Researcher: The target is coatomer subunit epsilon, or a portion of it: MFLYRAYIAQRKYGVVLDDINPGAAPELQAVRMLAKYLSSEDQRYATIAEMEKKMAKSVDINNRTFLLMAASMYLYEQNTDSALRTLHQGECLECMAMSIQIFLKLDRLDLARKELKKMHEQDEDATLTQLSTAWVNLAMGGDKLQDAYYIFQEMADK

The starting design is a 64-residue minibinder: DHDDDDEEKAKQLQKELIKELLILVKLLIKLEEEGESDDAIKKIMEMISELFPKLILIYPKDHN

Predicted starting complex, target first:
């Protein structure tokens, strides 16, 4: 699973598409769908339509991978409203971290800080909680930049 | 390849992204201390913001 997410982060979409067939497990299908979306502009509209069809048939909020991949596609489309609605269905740290990213893009530090508080209440020690704390510190700027640096430095030392 | 090798590659990418991020944040701190233009600061912030989605993709393993 994380190998294919890493390939997407490296823009190696072809590896993902070649290794994961369309009939794979639902989580792998979601990762493949994002790779398909990112690999070619020609396919983006059709891939969004496919994603929305699957979302309409499924209300299983425990498929966190699907929620993350769908929100990533909406975010790439600059459709922040749909991305946030998708992420709100999940109550996981990954969904909260991505929501913070979107709130910061919208210059809504107030909403990002509120979401970060929820992450701290759920798991203060989680790596995603620390990452999100550092992101909010970067957005605040000034003397908070050094606080963000120390968090990232500590993550690098692990 | 073994699954252990694949997981190690993902961890290596995590470390590389964090190190790139540290360089950019250190530069951002220096630019703010020196009173550089808002354009330079915004450009560095844009480079940092491009790393964040990648980090979310590769860190969900710590969701406990």
């Amino acid at each position: 699973m994380f190998l294919y997410r890493a390939y997407i982060a490296q823009r190696k979409y072809g590896v993902v598409l070649d290794d994961i067939n369309p009939g794979a497990a639902p989580e792998l299908q979601a990762v493949r769908m994002l790779a398909k979306y990112l690999s070619s502009e020609d396919q983006r509209y059709a891939t969004i339509a496919e994603m929305e069809k699957k979302m309409a048939k499924s209300v299983d909020i425990n498929n966190r991978t699907f929620l993350l991949m769908a929100a990533s596609m909406y975010l790439y489309e600059q459709n922040t409203d749909s991305a946030l609605r998708t992420l709100h269905q999940g109550e996981c740290l990954e969904c909260m971290a991505m929501s913070i990213q979107i709130f910061l893009k919208l210059d809504r530090l107030d909403l990002a800080r509120k979401e970060l508080k929820k992450m701290h209440e759920q798991d203060e020690d989680a790596t995603l909680t620390q990452l999100s704390t550092a992101w909010v510190n970067l957005a605040m700027g000034g003397d908070k930049l050094q606080d963000a640096y120390y968090i990232f430095q500590e993550m690098a030392d692990k | 390849d073994h699954d252990d090798d694949d997981e190690e590659k993902a961890k290596q990418l995590q470390k590389e992204l964090i190190k790139e991020l540290l360089i950019l944040v250190k530069l951002l701190i220096k630019l703010e201390e020196e009173g550089e233009s808002d354009d330079a600061i915004k450009k560095i912030m844009e480079m940092i913001s491009e790393l964040f989605p990648k980090l979310i993709l590769i860190y969900p393993k710590d969701h406990n």

How does it sit?

Modeller: All structures and binding effects here are computed, not measured. The binder lays two helices on a largely helical surface. Along the first, I18, L21, L22, V25, L28 and I29 cover a patch including the target's L145, Y149 and F152. Along the second, M45, I48, F52 and L55 meet the target's L131, W135 and L138. The binder's tail runs past target F2 and T127.

Researcher: Take L13S, in the first helix. Better, worse or a tie?

Modeller: A predicted tie. Leucine rests against target A6 and Q10, while serine hydrogen-bonds to Q10. The polar bond may offset the lost packing.

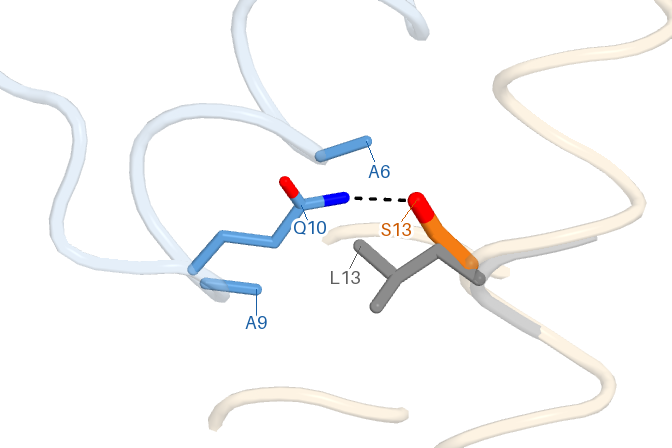
L13S near target A6, A9 and Q10, with the old side chain gray, the new one orange and target residues blue. Here and below, any dashes link polar atoms that lie close in one sampled model; only those that persist from model to model count as bonds in the text.

Researcher: How would binding shift with L22M, further along that helix?

Modeller: It probably wouldn't. Methionine, also hydrophobic, keeps leucine's contacts with target Y149, F152 and Q153.

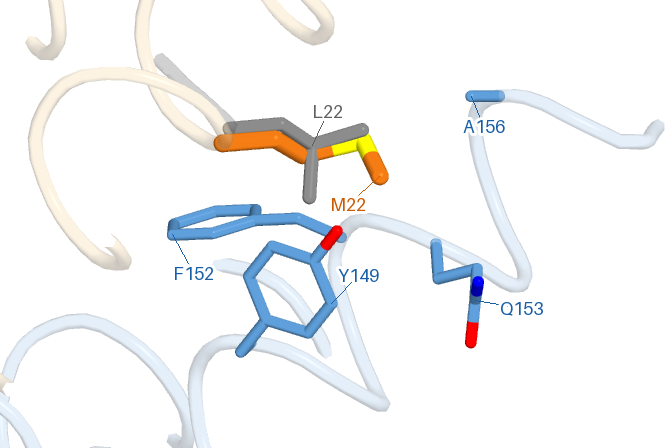
L22M with target Y149, F152 and Q153.

Researcher: How would you classify D62K, in the tail?

Modeller: Neutral for predicted affinity. Aspartate hydrogen-bonds to target T127, and lysine finds no lasting partner, so that bond seems dispensable.

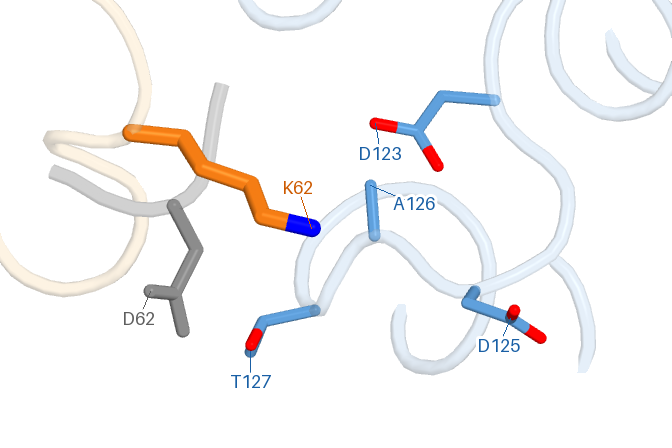
D62K near target D123, D125 and T127.

Researcher: Would P53A+P60R, in the second helix and tail, bind better or worse?

Modeller: Better, by prediction, and this mutant becomes the working design. A53 only grazes target Q101, where proline packed, but binder S49 now hydrogen-bonds to it. R60 keeps proline's contact with target F2 and gives up R5 and E94. Removing a proline may let the helix settle, though neither substitution can be credited alone.

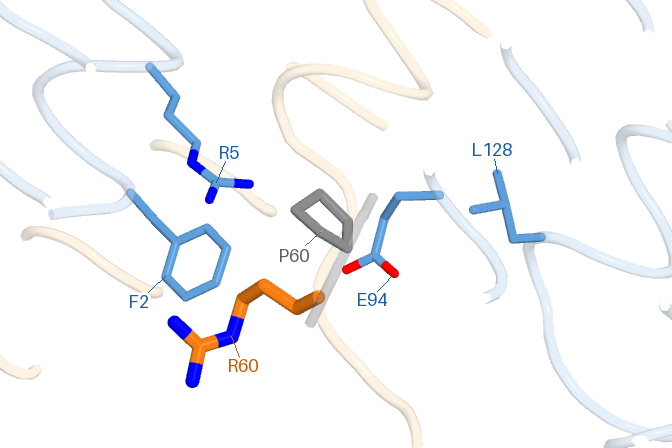
P60R near target F2, R5 and E94.

Researcher: Is L57D, late in the second helix, an improvement?

Modeller: No, a large predicted regression. Leucine nestles among target R5, I8, A9 and M69, whereas aspartate hardly reaches R5. Binder L13 also loses its contacts. A short, charged side chain seems a poor filler for this mostly nonpolar pocket, even beside an arginine.

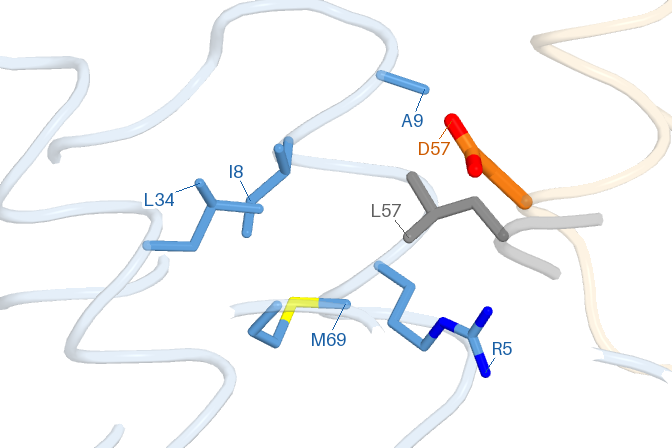
L57D with target R5, I8, A9 and M69.

Researcher: Is V25M, in the first helix, a stronger or weaker candidate?

Modeller: Weaker, the model suggests. Methionine keeps valine's contacts with target L138, Y149 and F152 and adds A148, but binder L28 comes off target L145, and S49 and L57 each lose a contact. The longer chain may be nudging the binder out of place.

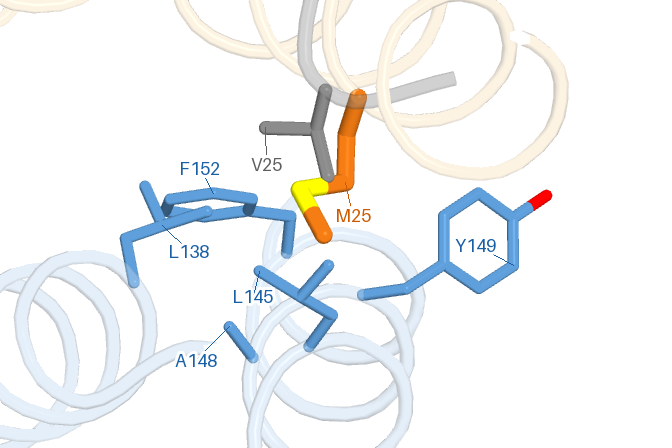
V25M among target L138, A148, Y149 and F152.

Researcher: What's the call on E32Q, near that helix's end?

Modeller: A computed tie. Both residues lie against target L145, and glutamine also hydrogen-bonds to the backbone of G142. The negative charge appears unnecessary.

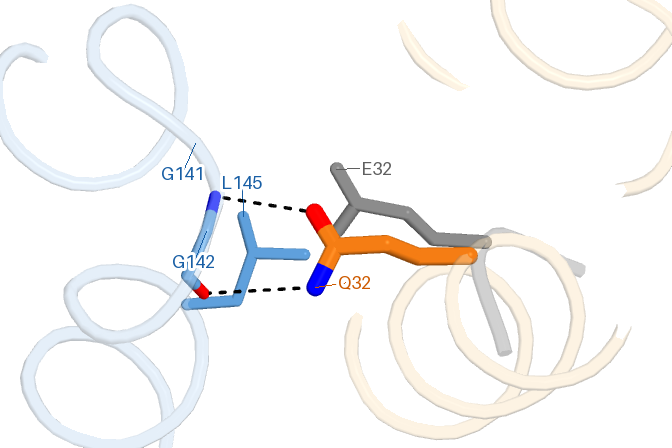
E32Q beside target G142 and L145.

Researcher: Would R60I, in the tail, move binding?

Modeller: Probably not, in the model. Isoleucine leans on target F2 as arginine does, suggesting that the earlier gain doesn't depend on a positive charge here.

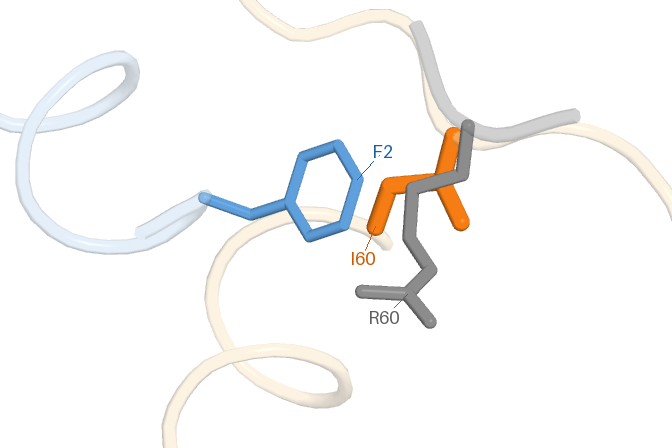
R60I beside target F2.

Researcher: Does I56E, in the second helix, enhance or reduce affinity?

Modeller: It is predicted to reduce it. Isoleucine touches target A97 and M98, glutamate only A97, and binder S49 loses its hydrogen bonds to Q101. Putting a charge against nonpolar surface is the likely cost.

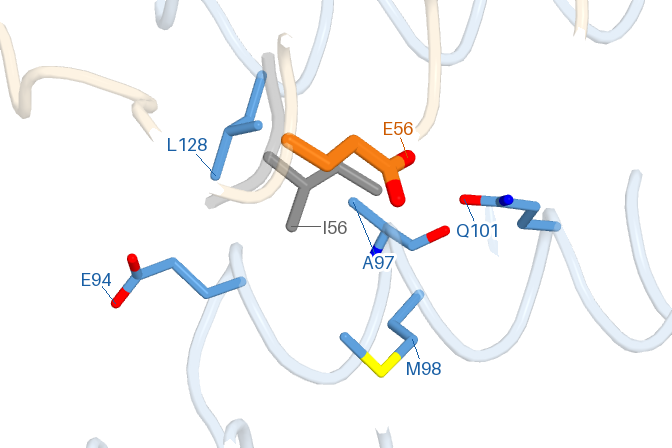
I56E with target A97, M98 and Q101.

Researcher: How does L13Y+E32D, both in the first helix, compare with the working design?

Modeller: Predicted binding is about the same. Y13 keeps target Q10 but loses A6, and D32 still touches L145. Both positions look tolerant.

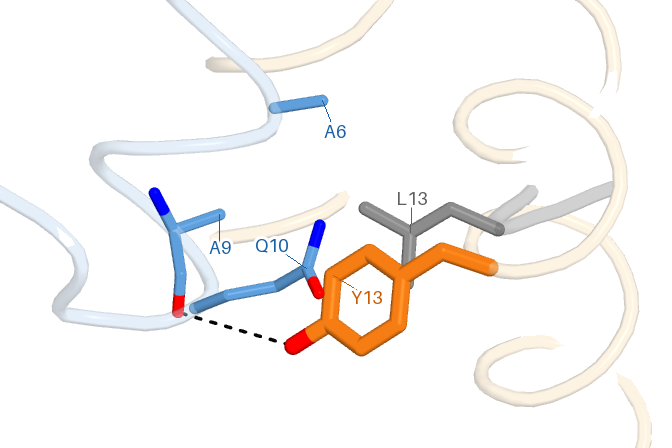
L13Y near target A6, A9 and Q10.

Researcher: Does F52L, in the second helix, improve binding?

Modeller: Yes, a predicted improvement, and it joins the working design. Phenylalanine contacts target Q101, L131, S132 and W135, while leucine sits against W135 and F152. Binder I56 gains target L128 and W135, although M45 and I48 lose contacts. The smaller side chain may let the helix seat more comfortably around the tryptophan.

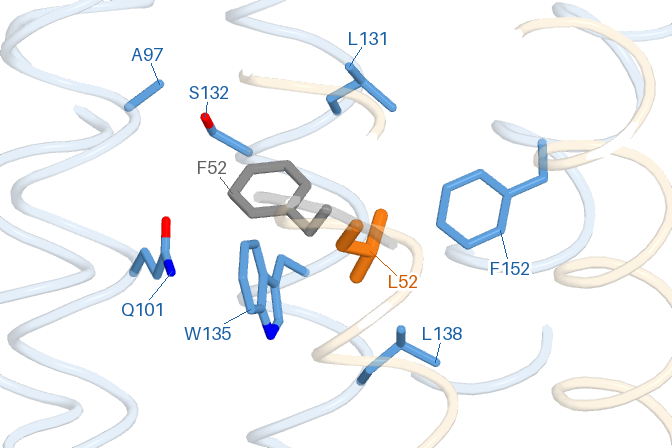
F52L with target Q101, L131, W135 and F152.

Researcher: What sort of candidate is K26Y+I56V, with one substitution in each helix?

Modeller: A much weaker one, by prediction. Tyrosine, like lysine, only brushes target Y149. Valine keeps W135 but loses isoleucine's contacts with A97 and L128. This mutant alone can't apportion the blame.

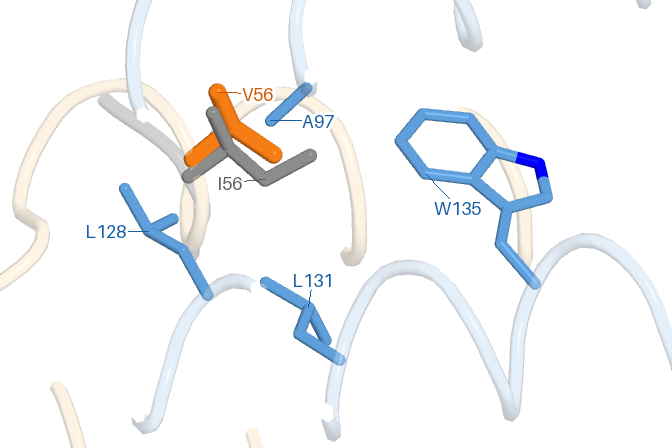
I56V with target A97, L128 and W135.

Researcher: And your verdict on K26W+I58F, also one in each helix?

Modeller: Predicted to be far worse. Tryptophan does pack against target Y149, and F58 trades target R5 for A9 while keeping A6. Binder L13, K54 and I56 each lose a contact. Either ring, or both, may be too bulky for a close fit.

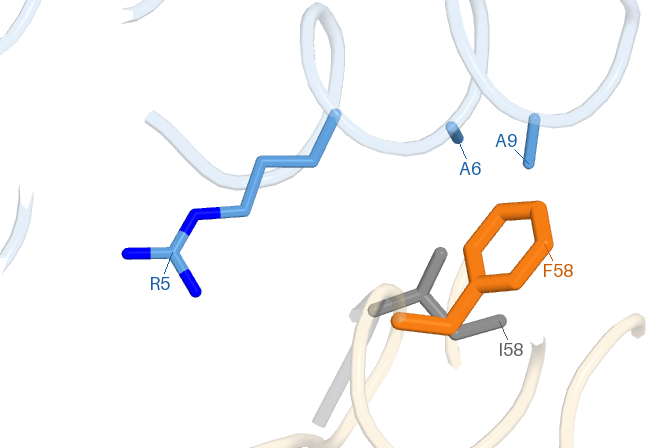
I58F with target R5, A6 and A9.

Researcher: What happens to binding with L13H+L57I, again spanning the helices?

Modeller: It is expected to weaken. H13 holds target Q10 but not A6. I57 touches R5 instead of leucine's I8 and A9, and binder R60 ends up near the like-charged R5. Since position 13 tolerates other substitutions, I suspect isoleucine's different branching, but that isn't isolated.

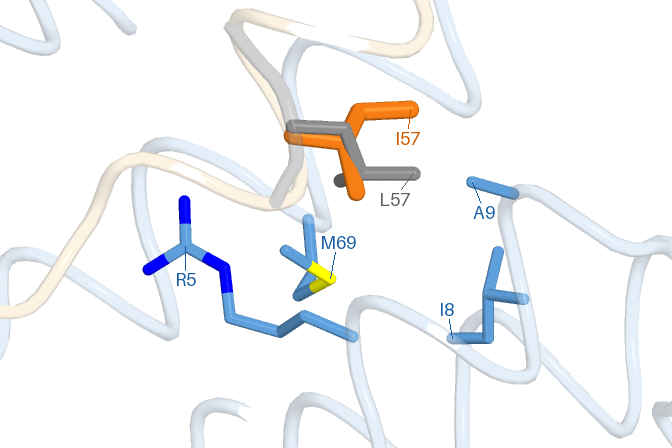
L57I with target R5, I8 and A9.

Researcher: How would you classify I56V by itself?

Modeller: Neutral, as computed. Valine again keeps target W135 and loses A97 and L128. So the large drop with K26Y+I56V points to K26Y or the combination, though the contacts don't show why.

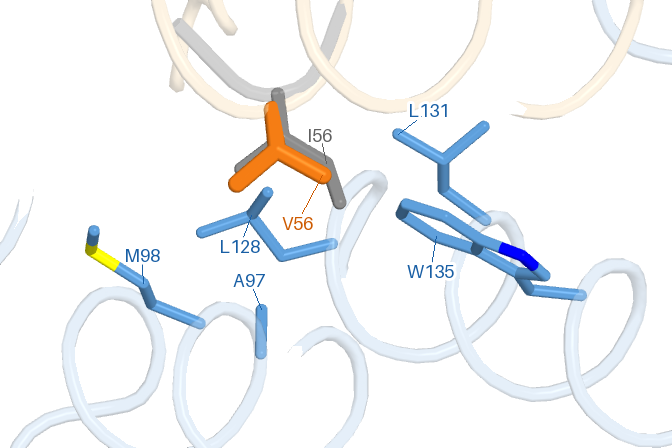
I56V with target A97, L128 and W135.

Researcher: Would E50K, in the second helix, bind better or worse?

Modeller: Neither, the prediction says. Glutamate has no steady contact with the target, nor does lysine, which may be why reversing the charge matters so little.

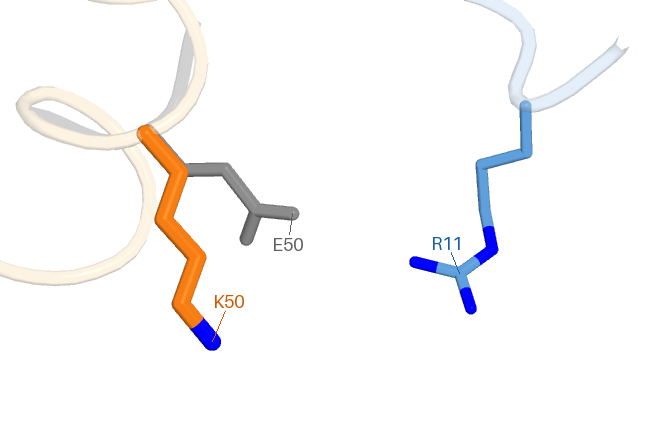
E50K with target R11.

Researcher: Is Y59N, at the start of the tail, an improvement?

Modeller: No, predicted binding is level. Asparagine touches target T127 and L128 just as tyrosine does, so the ring seems optional.

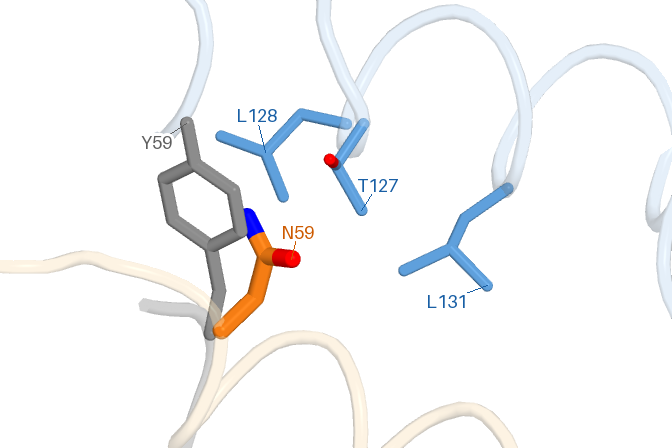
Y59N with target T127 and L128.

Researcher: Does A10V, early in the first helix, make a stronger or weaker candidate?

Modeller: Stronger, in the model, and it is carried forward. Alanine just skims target A6, while valine reaches target F2. A little extra hydrophobic bulk plausibly fills the gap beside that ring.

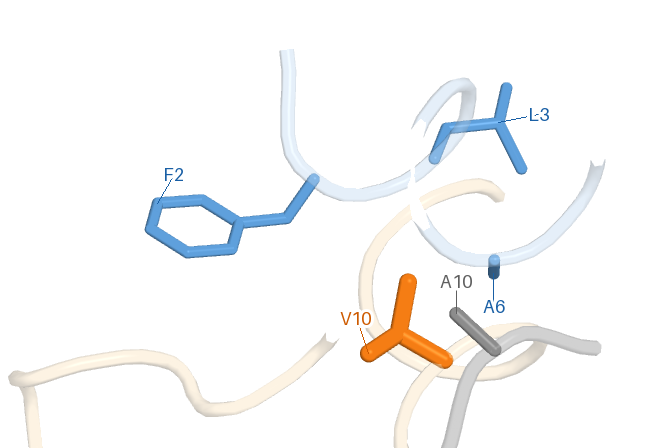
A10V with target F2, L3 and A6.

Researcher: Better, worse or a tie for I56V+K61E, in the second helix and tail?

Modeller: A predicted tie. Valine keeps target A97 and W135 but loses L128. Glutamate touches target L93, where lysine had no stable contact, with no evident net benefit.

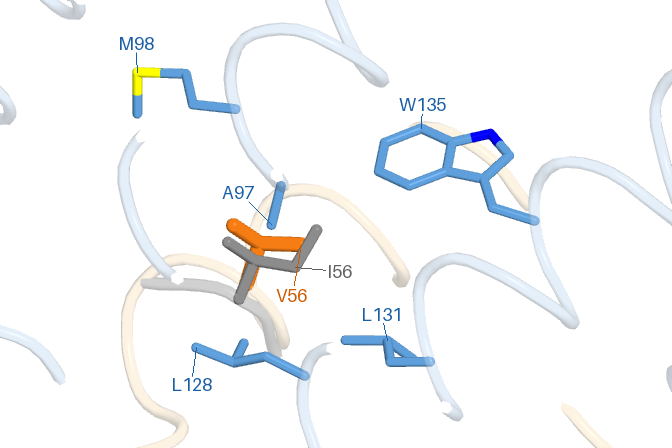
I56V with target A97, L128 and W135.

Researcher: Which design comes out best overall?

Modeller: The one carrying A10V+F52L+P53A+P60R: DHDDDDEEKVKQLQKELIKELLILVKLLIKLEEEGESDDAIKKIMEMISELLAKLILIYRKDHN

It is predicted to bind far better than the start, and its modelled interface is confident.

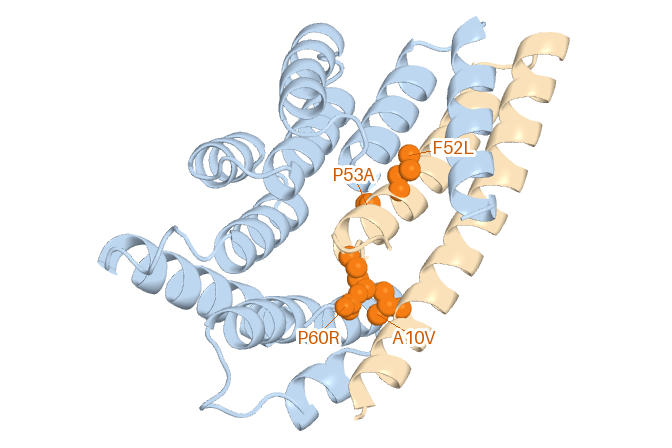
The final complex, with the target pale blue, the binder pale orange and side chains that differ from the start as orange spheres.

Researcher: What does this target want from a binder?

Modeller: The predictions favor hydrophobic side chains that fit without crowding. On the first helix, binder I18, L21, L22, V25, L28 and I29 cover the target's patch around L145, Y149 and F152. Position 25 prefers valine to methionine, 22 takes leucine or methionine, and valine at 10 reaches target F2.

On the second helix, they favor leucine over phenylalanine at 52, against target W135 and F152, isoleucine or valine at 56, and leucine at 57, by target R5, I8 and A9. Alanine at 53 is favored too, though its gain comes paired with P60R. Binder positions 13, 32, 50 and 59 to 62 look more forgiving.

They argue against acidic residues at 56 and 57. Aromatics at 26 or 58 and isoleucine at 57 also deserve caution, though each appears only in a double mutant.